The target was the tail completion protein gp17 from Massilia, or possibly one domain of it.

Target sequence: MESMVTAALAALVGGRVYFDVPLAPLVRPLIVIRALGGTPITFLDGSAPAKEITRVEVAVWGSTRIEASNLGKQVEDTLRATTALQTTVFSGRSATVDSATDSRLTVQQFEFFV

Starting binder, a 65-residue minibinder: MSIEDMTREELDRELSRHFRKKLRIMMALSDLDPDEGERRAALRREFARLKEEYAALEAARRALS

Folding the sequences together gives this model.
């Protein structure tokens, strides 16, 4: 899952896709992803699942509010277009802006069936 | 409410809130001038506190899965 998401989003941010908040100098724009844990799919016959539902929170950090908003839309469109991920948009993008210091972030939750 | 009493949904919400707080601190650190060492140190201490709180919430969330 991580390599697929990284490959899908890398072009949007010059390869600056991270799966942890790095404590280091950061170049904007960038994407930080938090995995929220997977939910196994149990078949009715009790067989082991071939795939699982993986939920992530994707934070897009731009130099401006407009850059963060535009990239957030591009992230959603790109993940939906990446058919191998079987993406479901779990939350709206605007749920992420709650102060002036946050205006350069766009955050959205997705589910993947991989 | 204590962590051991939180539901899966409450834990997911708190994890998201703490993640966003950590990102806000990194934004502030990124914008500091080189001569703001005291403010940098204060923000790094707050980040460390949030990292500890996040780890506790994450451990509780894993225990429910």
């Amino acid at each position: 899952m991580e390599s697929m998401v990284t490959a899908a989003l890398a072009a949007l941010v010059g390869g600056r896709v991270y799966f942890d908040v790095p404590l280091a100098p950061l170049v904007r724009p960038l994407i930080v992803i938090r995995a929220l844990g997977g939910t196994p799919i149990t078949f009715l016959d009790g067989s082991a699942p071939a795939k699982e539902i993986t939920r992530v929170e994707v934070a897009v950090w731009g130099s401006t509010r407009i850059e963060a908003s535009n990239l957030g839309k591009q992230v959603e469109d790109t993940l939906r277009a990446t058919t191998a991920l079987q993406t479901t948009v779990f939350s709206g993008r605007s749920a992420t802006v709650d102060s002036a210091t946050d205006s350069r972030l766009t955050v959205q939750q997705f589910e993947f069936f991989v | 409410m204590s962590i051991e009493d939180m539901t899966r949904e409450e834990l997911d919400r708190e994890l998201s809130r703490h993640f966003r707080k950590k990102l806000r601190i990194m934004m502030a650190l990124s914008d500091l001038d080189p001569d703001e060492g005291e403010r940098r140190a204060a923000l790094r201490r707050e980040f460390a506190r949030l990292k500890e709180e996040y780890a506790a919430l994450e451990a509780a969330r894993r225990a429910l899965s």

Every structure and every change in binding described here was computed by a structure prediction model, which scored the modelled interface of each variant; nothing was measured.

## Candidate 1: L23M

Given L23M, the candidate was expected to equal the working design, here the starting binder, in binding the target. L23 sat on the binder's first helix, against the target's V21, V32 and L105. M23 kept all three neighbors and added A59 and W61, while the binder's M26 also reached V21. One nonpolar side chain had replaced another, which probably explains why so little changed. The working design stayed as it was.

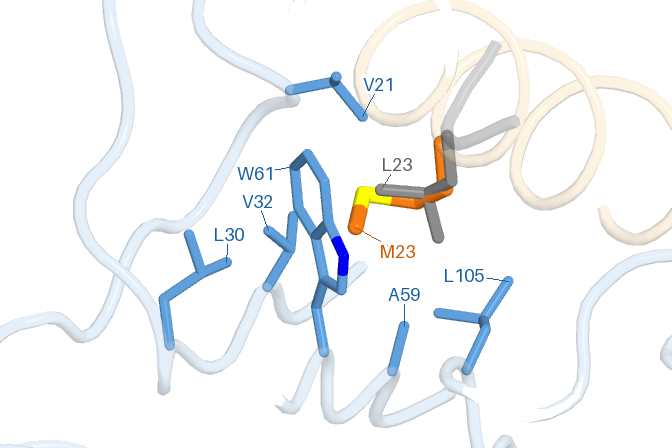
Close-up of the L23M swap, with the old side chain in gray, the new one in orange and the target's V21, L30, V32, A59, W61 and L105 in blue. Throughout, dashed lines are the polar contacts of just the one model drawn; the text follows the consensus of the predictions, so the two can differ.

## Candidate 2: L15R and L23I

The L15R and L23I variant was thought to leave this binder just as able to bind the target. L15, one helical turn before F19, had made only slight contact with the target's R34. R15 placed a second positive charge near that arginine. I23 gave up V21, V32 and L105 for P22 and W61 as the whole binder shifted in the model. S16 now hydrogen-bonded to R34 instead of E57, F19 lost V21 and A59 but met D20, and R24 exchanged D102 for W61. Gains and losses may have offset each other, though the pair could not be separated. Neither swap was carried forward.

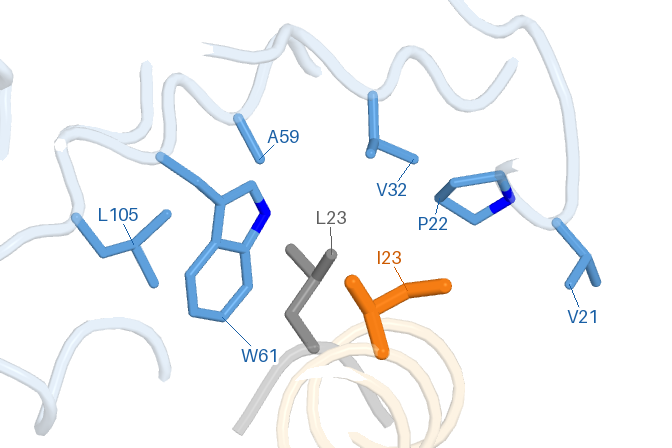
Close-up of the L23I swap, with the target's V21, P22, V32, A59, W61 and L105.

## Candidate 3: S16Y and L23M

S16Y with L23M made predicted binding weaker. In the working design, S16 hydrogen-bonded to the target's E57, and L23 lay against V21, V32 and L105. The model gave no dependable placement for the new pair, so their contacts could not be read. L23M alone had been neutral, which points toward S16Y as the likely source of the loss. A large aromatic ring in place of a small polar serine may have fitted poorly. The working design was kept.

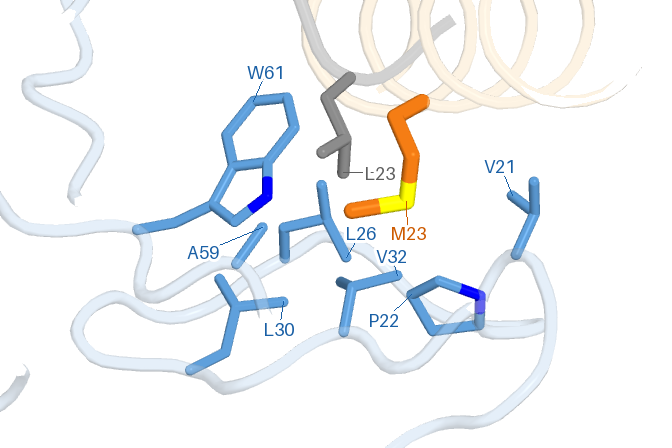
Close-up of the L23M swap in this candidate, with the target's V21, P22, L26, L30, V32, A59 and W61.

## Candidate 4: L23E

Predicted binding verdict for L23E in the binder: worsened. The leucine had rested among the nonpolar V21, V32 and L105 of the target. The position of E23 could not be trusted in the model, so no replacement contacts can be described. The likely reason is that a negatively charged side chain was a poor match for a greasy site that had accepted methionine. The swap was dropped.

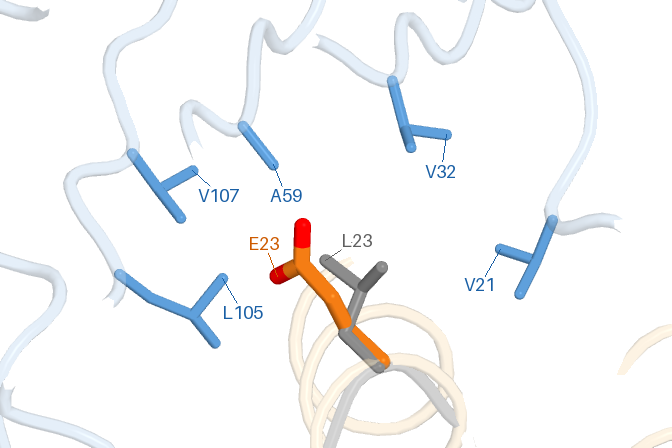
Close-up of the L23E swap, laid onto the earlier design's pose, with the target's V21, V32, A59, L105 and V107.

## Candidate 5: L15I and F19P

Given L15I and F19P, the candidate was expected to fall short of the working design in binding the target. F19, in the middle of the first helix, had covered V21, V32, R34, E57 and A59, the broadest contact of any binder residue; L15 had only brushed R34. The prediction did not settle on a reliable arrangement for either replacement. Proline disrupts helices and lacks an aromatic ring, so F19P is the more probable culprit, but the two swaps were not tested apart. The working design was unchanged.

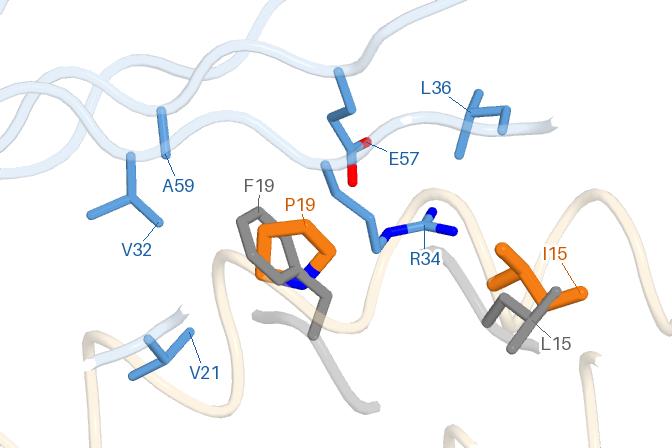
Close-up of the L15I and F19P swaps, laid onto the earlier design's pose, with the target's V21, V32, R34, L36, E57 and A59.

## Candidate 6: F19W

The F19W variant was thought to leave this binder far better able to bind the target. W19 kept the contacts of F19 with V32, R34, E57 and A59 on the target's strands. It gave up V21 and gained a side-chain hydrogen bond to the backbone of D20, in a neighboring loop. Elsewhere, M26 turned from L23 to V21, S30 lost W61 and F47, on the second helix, lost V21. Tryptophan combines a broad aromatic surface with the ability to hydrogen-bond, which phenylalanine lacks, and that probably accounts for the gain. F19W was carried forward as the new working design.

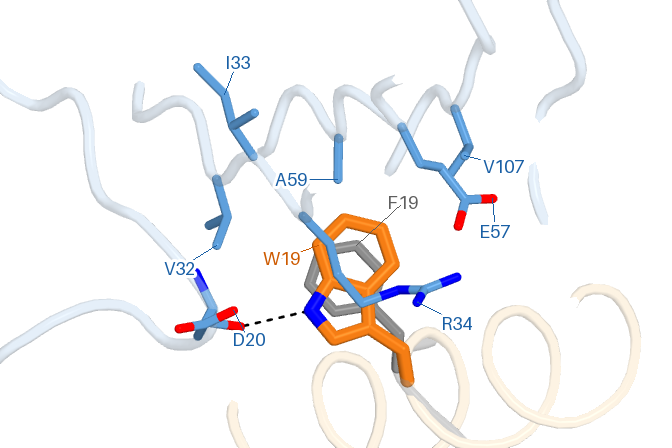
Close-up of the F19W swap, with the target's D20, V32, I33, R34, E57, A59 and V107.

## Candidate 7: R24K, M27I and Y54L

R24K, M27I and Y54L together made predicted binding weaker. R24 had formed a salt bridge with the target's D102, whereas K24 made only faint contact with D98 and L105. M27 had touched W61, D102 and L105; I27 held W61 alone. On the second helix, Y54 had lain against R34, and L54 found no lasting partner. The binder's E58 also came near D20, another negative charge. Contact was thinned at all three positions, which plausibly explains the decline without assigning it to any one swap. None was kept.

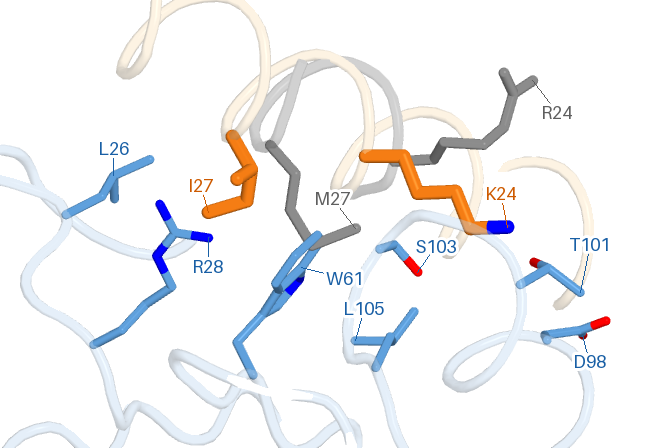
Close-up of the R24K and M27I swaps, with the target's L26, R28, W61, D98, T101, S103 and L105.

## Candidate 8: L15H

Predicted binding verdict for L15H in the binder: worsened. Histidine made more of this position than leucine had, resting on the target's R34 and hydrogen-bonding to it. Meanwhile R24 lost D102, Y54 lost R34, and the binder's R61 came close to R34, like charge facing like charge. The local gain therefore does not explain the result; the disturbance elsewhere may. The swap was not adopted.

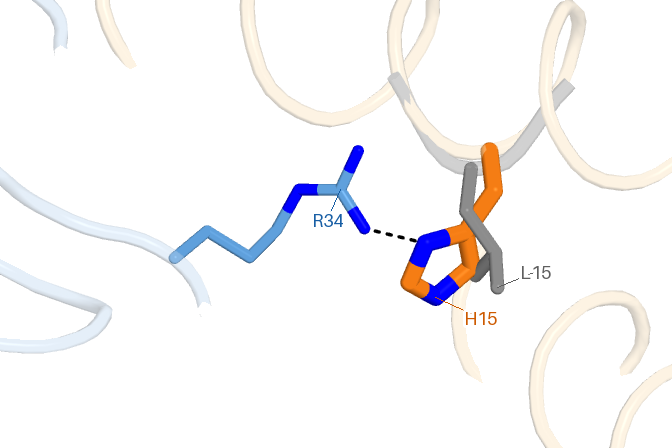
Close-up of the L15H swap, with the target's R34.

## Candidate 9: R24Q

Given R24Q, the candidate was expected to equal the working design in binding the target. R24 had paired with the oppositely charged D102 in a target loop. The uncharged Q24 lost that salt bridge and made only marginal contact with T96, S103 and L105. The even result suggests that the charge pair had contributed little to the prediction. The working design kept R24.

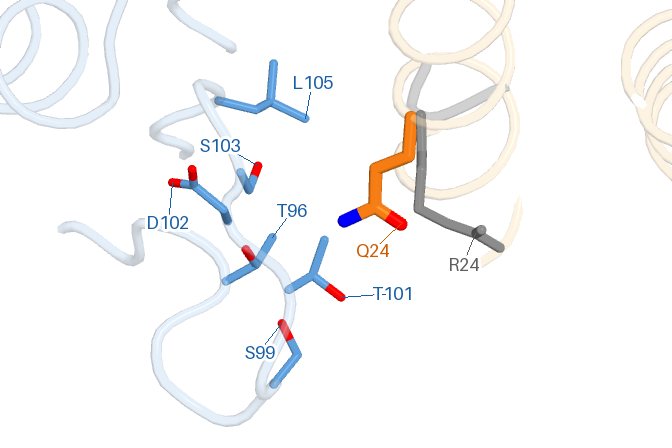
Close-up of the R24Q swap, with the target's T96, S99, T101, D102, S103 and L105.

## Candidate 10: D12N, L15D and L23F

The D12N, L15D and L23F variant was thought to leave this binder far less able to bind the target. D12 and L15 had each made slight contact with R34, and L23 had lain against V32. All three replacements landed in a model too uncertain to interpret. The contacts therefore cannot explain the size of the loss or show which swap mattered most. The working design stood.

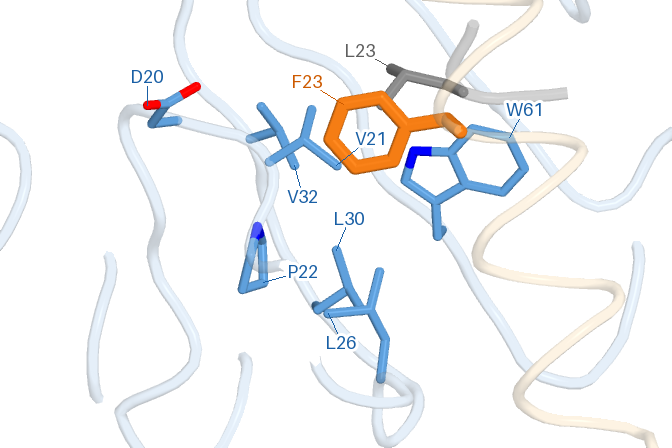
Close-up of the L23F swap, with the target's D20, V21, P22, L26, L30, V32 and W61.

## Candidate 11: M26V and S30N

M26V with S30N made predicted binding stronger. M26 had been in firm contact with V21, P22 and W61; the smaller V26 only grazed V21, P22 and L26. S30, farther along the same helix, had made weak contact with L26 and R28. N30 settled against L26 and hydrogen-bonded through its side chain to that residue's backbone. F47 regained V21, while R24 lost D102. The new hydrogen bond is a plausible source of the gain, since V26 gave up contact, but the swaps were never separated. Both were carried forward.

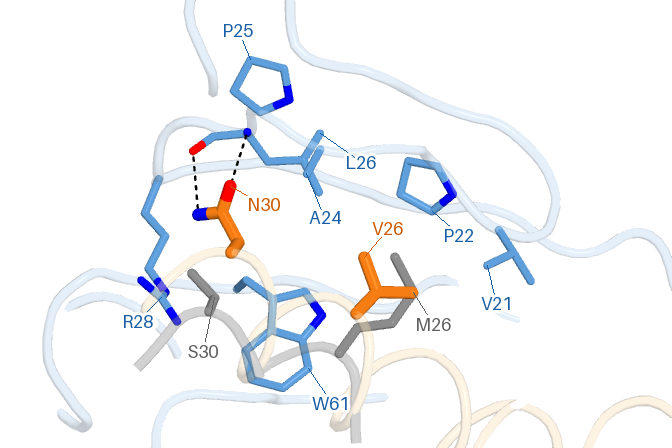
Close-up of the M26V and S30N swaps, with the target's V21, P22, A24, P25, L26, R28 and W61.

## Candidate 12: L15W, R24L and M27F

Predicted binding verdict for L15W, R24L and M27F in the binder: much worsened. W15 covered R34 more fully than L15 had. L24 moved from R24's partners, W61 and T101, to D102 and L105. F27 held L26, L30 and W61 but lost M27's contact with R28. W19 gained I33, yet N30 lost its hydrogen bond to the backbone of L26, and F47 lost V21. Losing that hydrogen bond may have contributed, but the trio cannot be untangled. All three swaps were discarded.

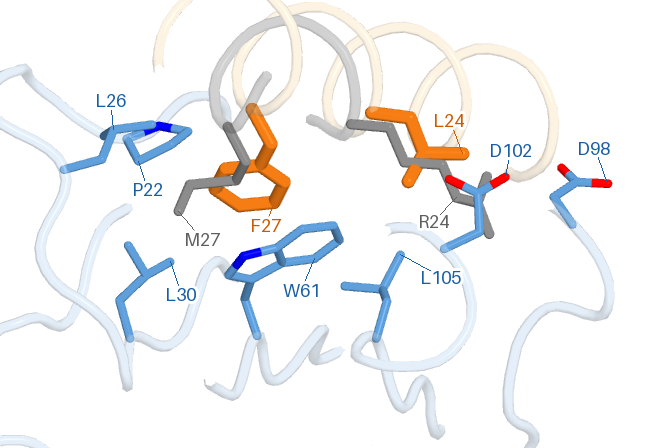
Close-up of the R24L and M27F swaps, with the target's P22, L26, L30, W61, D98, D102 and L105.

## Candidate 13: R20T, K21R and R24I

Given R20T, K21R and R24I, the candidate was expected to surpass the working design in binding the target. R20 had formed a salt bridge with E57 and touched V107; T20 gave up both and met V97 instead. K21 had no lasting partner, whereas R21 formed a salt bridge with D98. I24 kept W61 and exchanged T101 for L105, and W19 gained I33. A nonpolar side chain beside W61 and L105 is a plausible part of the gain, though no swap was tested alone. All three were carried forward.

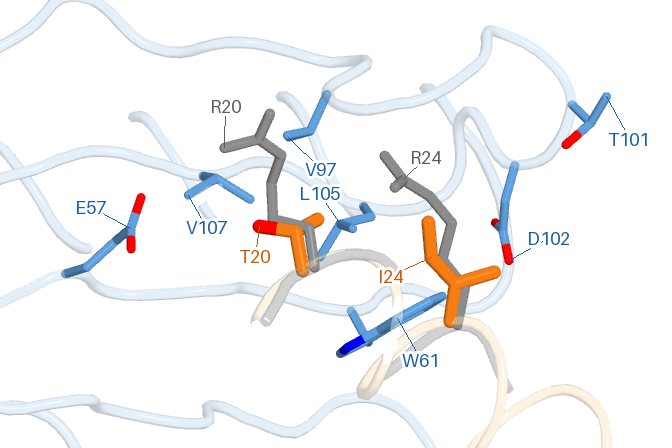
Close-up of the R20T and R24I swaps, with the target's E57, W61, V97, T101, D102, L105 and V107.

## Candidate 14: K51E

The K51E variant was thought to leave this binder just as able to bind the target. Position 51, on the second helix, had no lasting contact with the target as either lysine or glutamate, which fits the even result. The one recorded difference was at R21, which lost its salt bridge with D98, apparently at little cost. The working design kept K51.

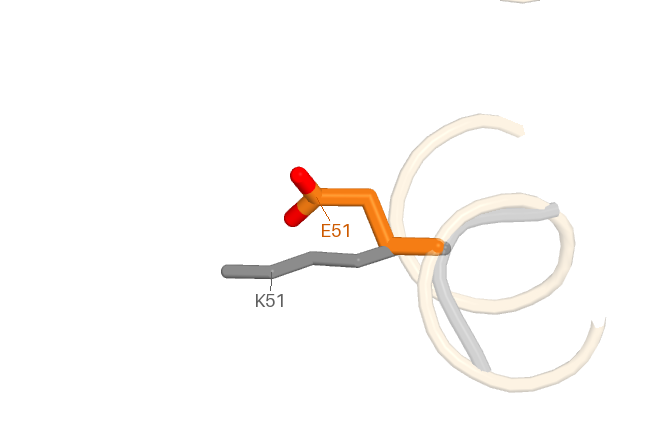
Close-up of the K51E swap, where no target residue lay close enough to be drawn.

## Candidate 15: W19F

W19F made predicted binding far weaker. F19 still covered V32, R34, E57 and A59 and regained V21, but it lost I33 and the hydrogen bond to the backbone of D20. K22 and V26 gained V21, and Y54 gained R34, while R21 lost D98 and D31 lost its salt bridge with R104. With most of the aromatic contact intact, the missing hydrogen bond is the likeliest local reason. The working design kept W19.

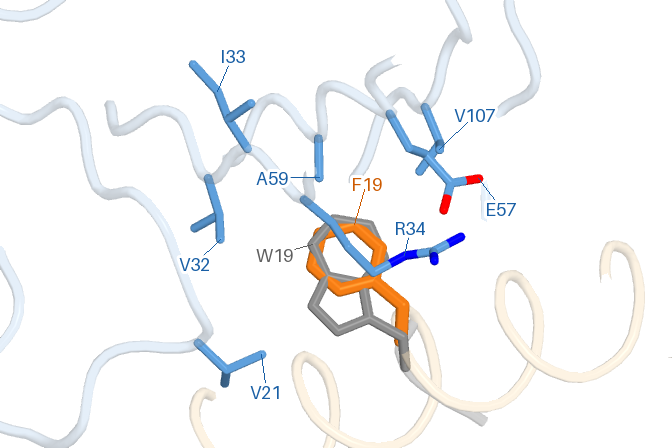
Close-up of the W19F swap, with the target's V21, V32, I33, R34, E57, A59 and V107.

## Candidate 16: L15E and S16A

Predicted binding verdict for L15E and S16A in the binder: much worsened. E15 formed a salt bridge with the target's R34, where L15 had made only slight contact. A16 gave up the hydrogen bond that S16 had made to E57, leaving faint contact with R34 and E57. Alanine's side chain cannot hydrogen-bond, so that loss may have outweighed the new charge pair, although the swaps were not separated. Neither was adopted.

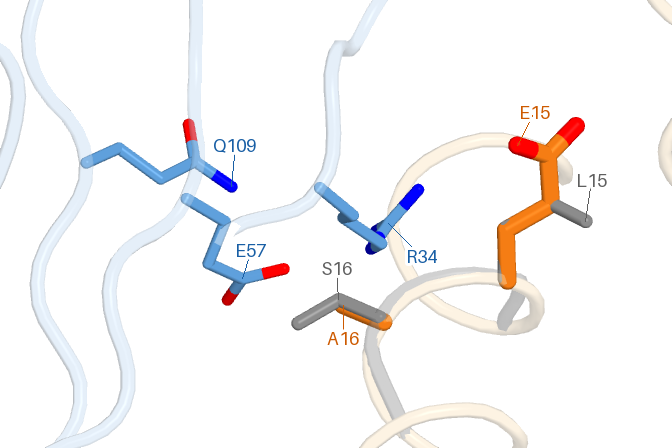
Close-up of the L15E and S16A swaps, with the target's R34, E57 and Q109.

## Final design

The best design overall was the one carrying F19W, M26V, S30N, R20T, K21R and R24I. It was predicted to bind far better than the starting binder, and its modelled interface was confident.

Final sequence: MSIEDMTREELDRELSRHWTRKLIIVMALNDLDPDEGERRAALRREFARLKEEYAALEAARRALS

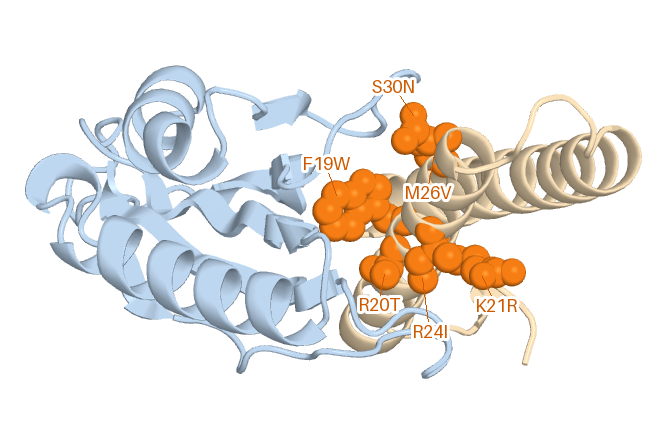
The whole final complex, with the target in pale blue, the binder in pale orange and the side chains that differ from the start as orange spheres.

## What this target wants from a binder

The predictions favored a first helix that carried most of the interface, with W19 at its center. Tryptophan there covered V32, I33, R34, E57 and A59 and hydrogen-bonded to the backbone of D20. Phenylalanine ranked far lower in both direct comparisons, so a large aromatic side chain that can also hydrogen-bond was the clearest preference.

Position 23 called for a nonpolar side chain: leucine and methionine were equivalent, and glutamate was worse. Isoleucine and phenylalanine were tried only alongside other swaps. At position 24, the salt bridge to D102 was dispensable. Isoleucine beside W61 and L105 belonged to a successful trio, but leucine belonged to a failed one, so a nonpolar residue there is promising rather than proven.

Position 16 favored a small side chain able to hydrogen-bond to E57; both alternatives lost ground, though each came with a partner. Position 30 favored asparagine, which reached the backbone of L26, with the caveat that it arrived with M26V. T20 and R21 likewise came in together with I24, and the bridge from R21 to D98 could vanish without apparent cost.

Position 15 was a trap. Histidine, tryptophan and glutamate all strengthened contact with R34, yet every candidate containing one of them ranked lower, and only histidine was tested alone. Leucine was the safer choice. M27 and Y54 were also best left alone on this evidence, since their replacements appeared only in losing combinations. D31, never changed, held salt bridges with R28 and R104 in both the starting and final designs.

The predictions advised against a charge at position 23, proline in the middle of the first helix, and judging a swap by one new contact without checking what the rest of the interface lost.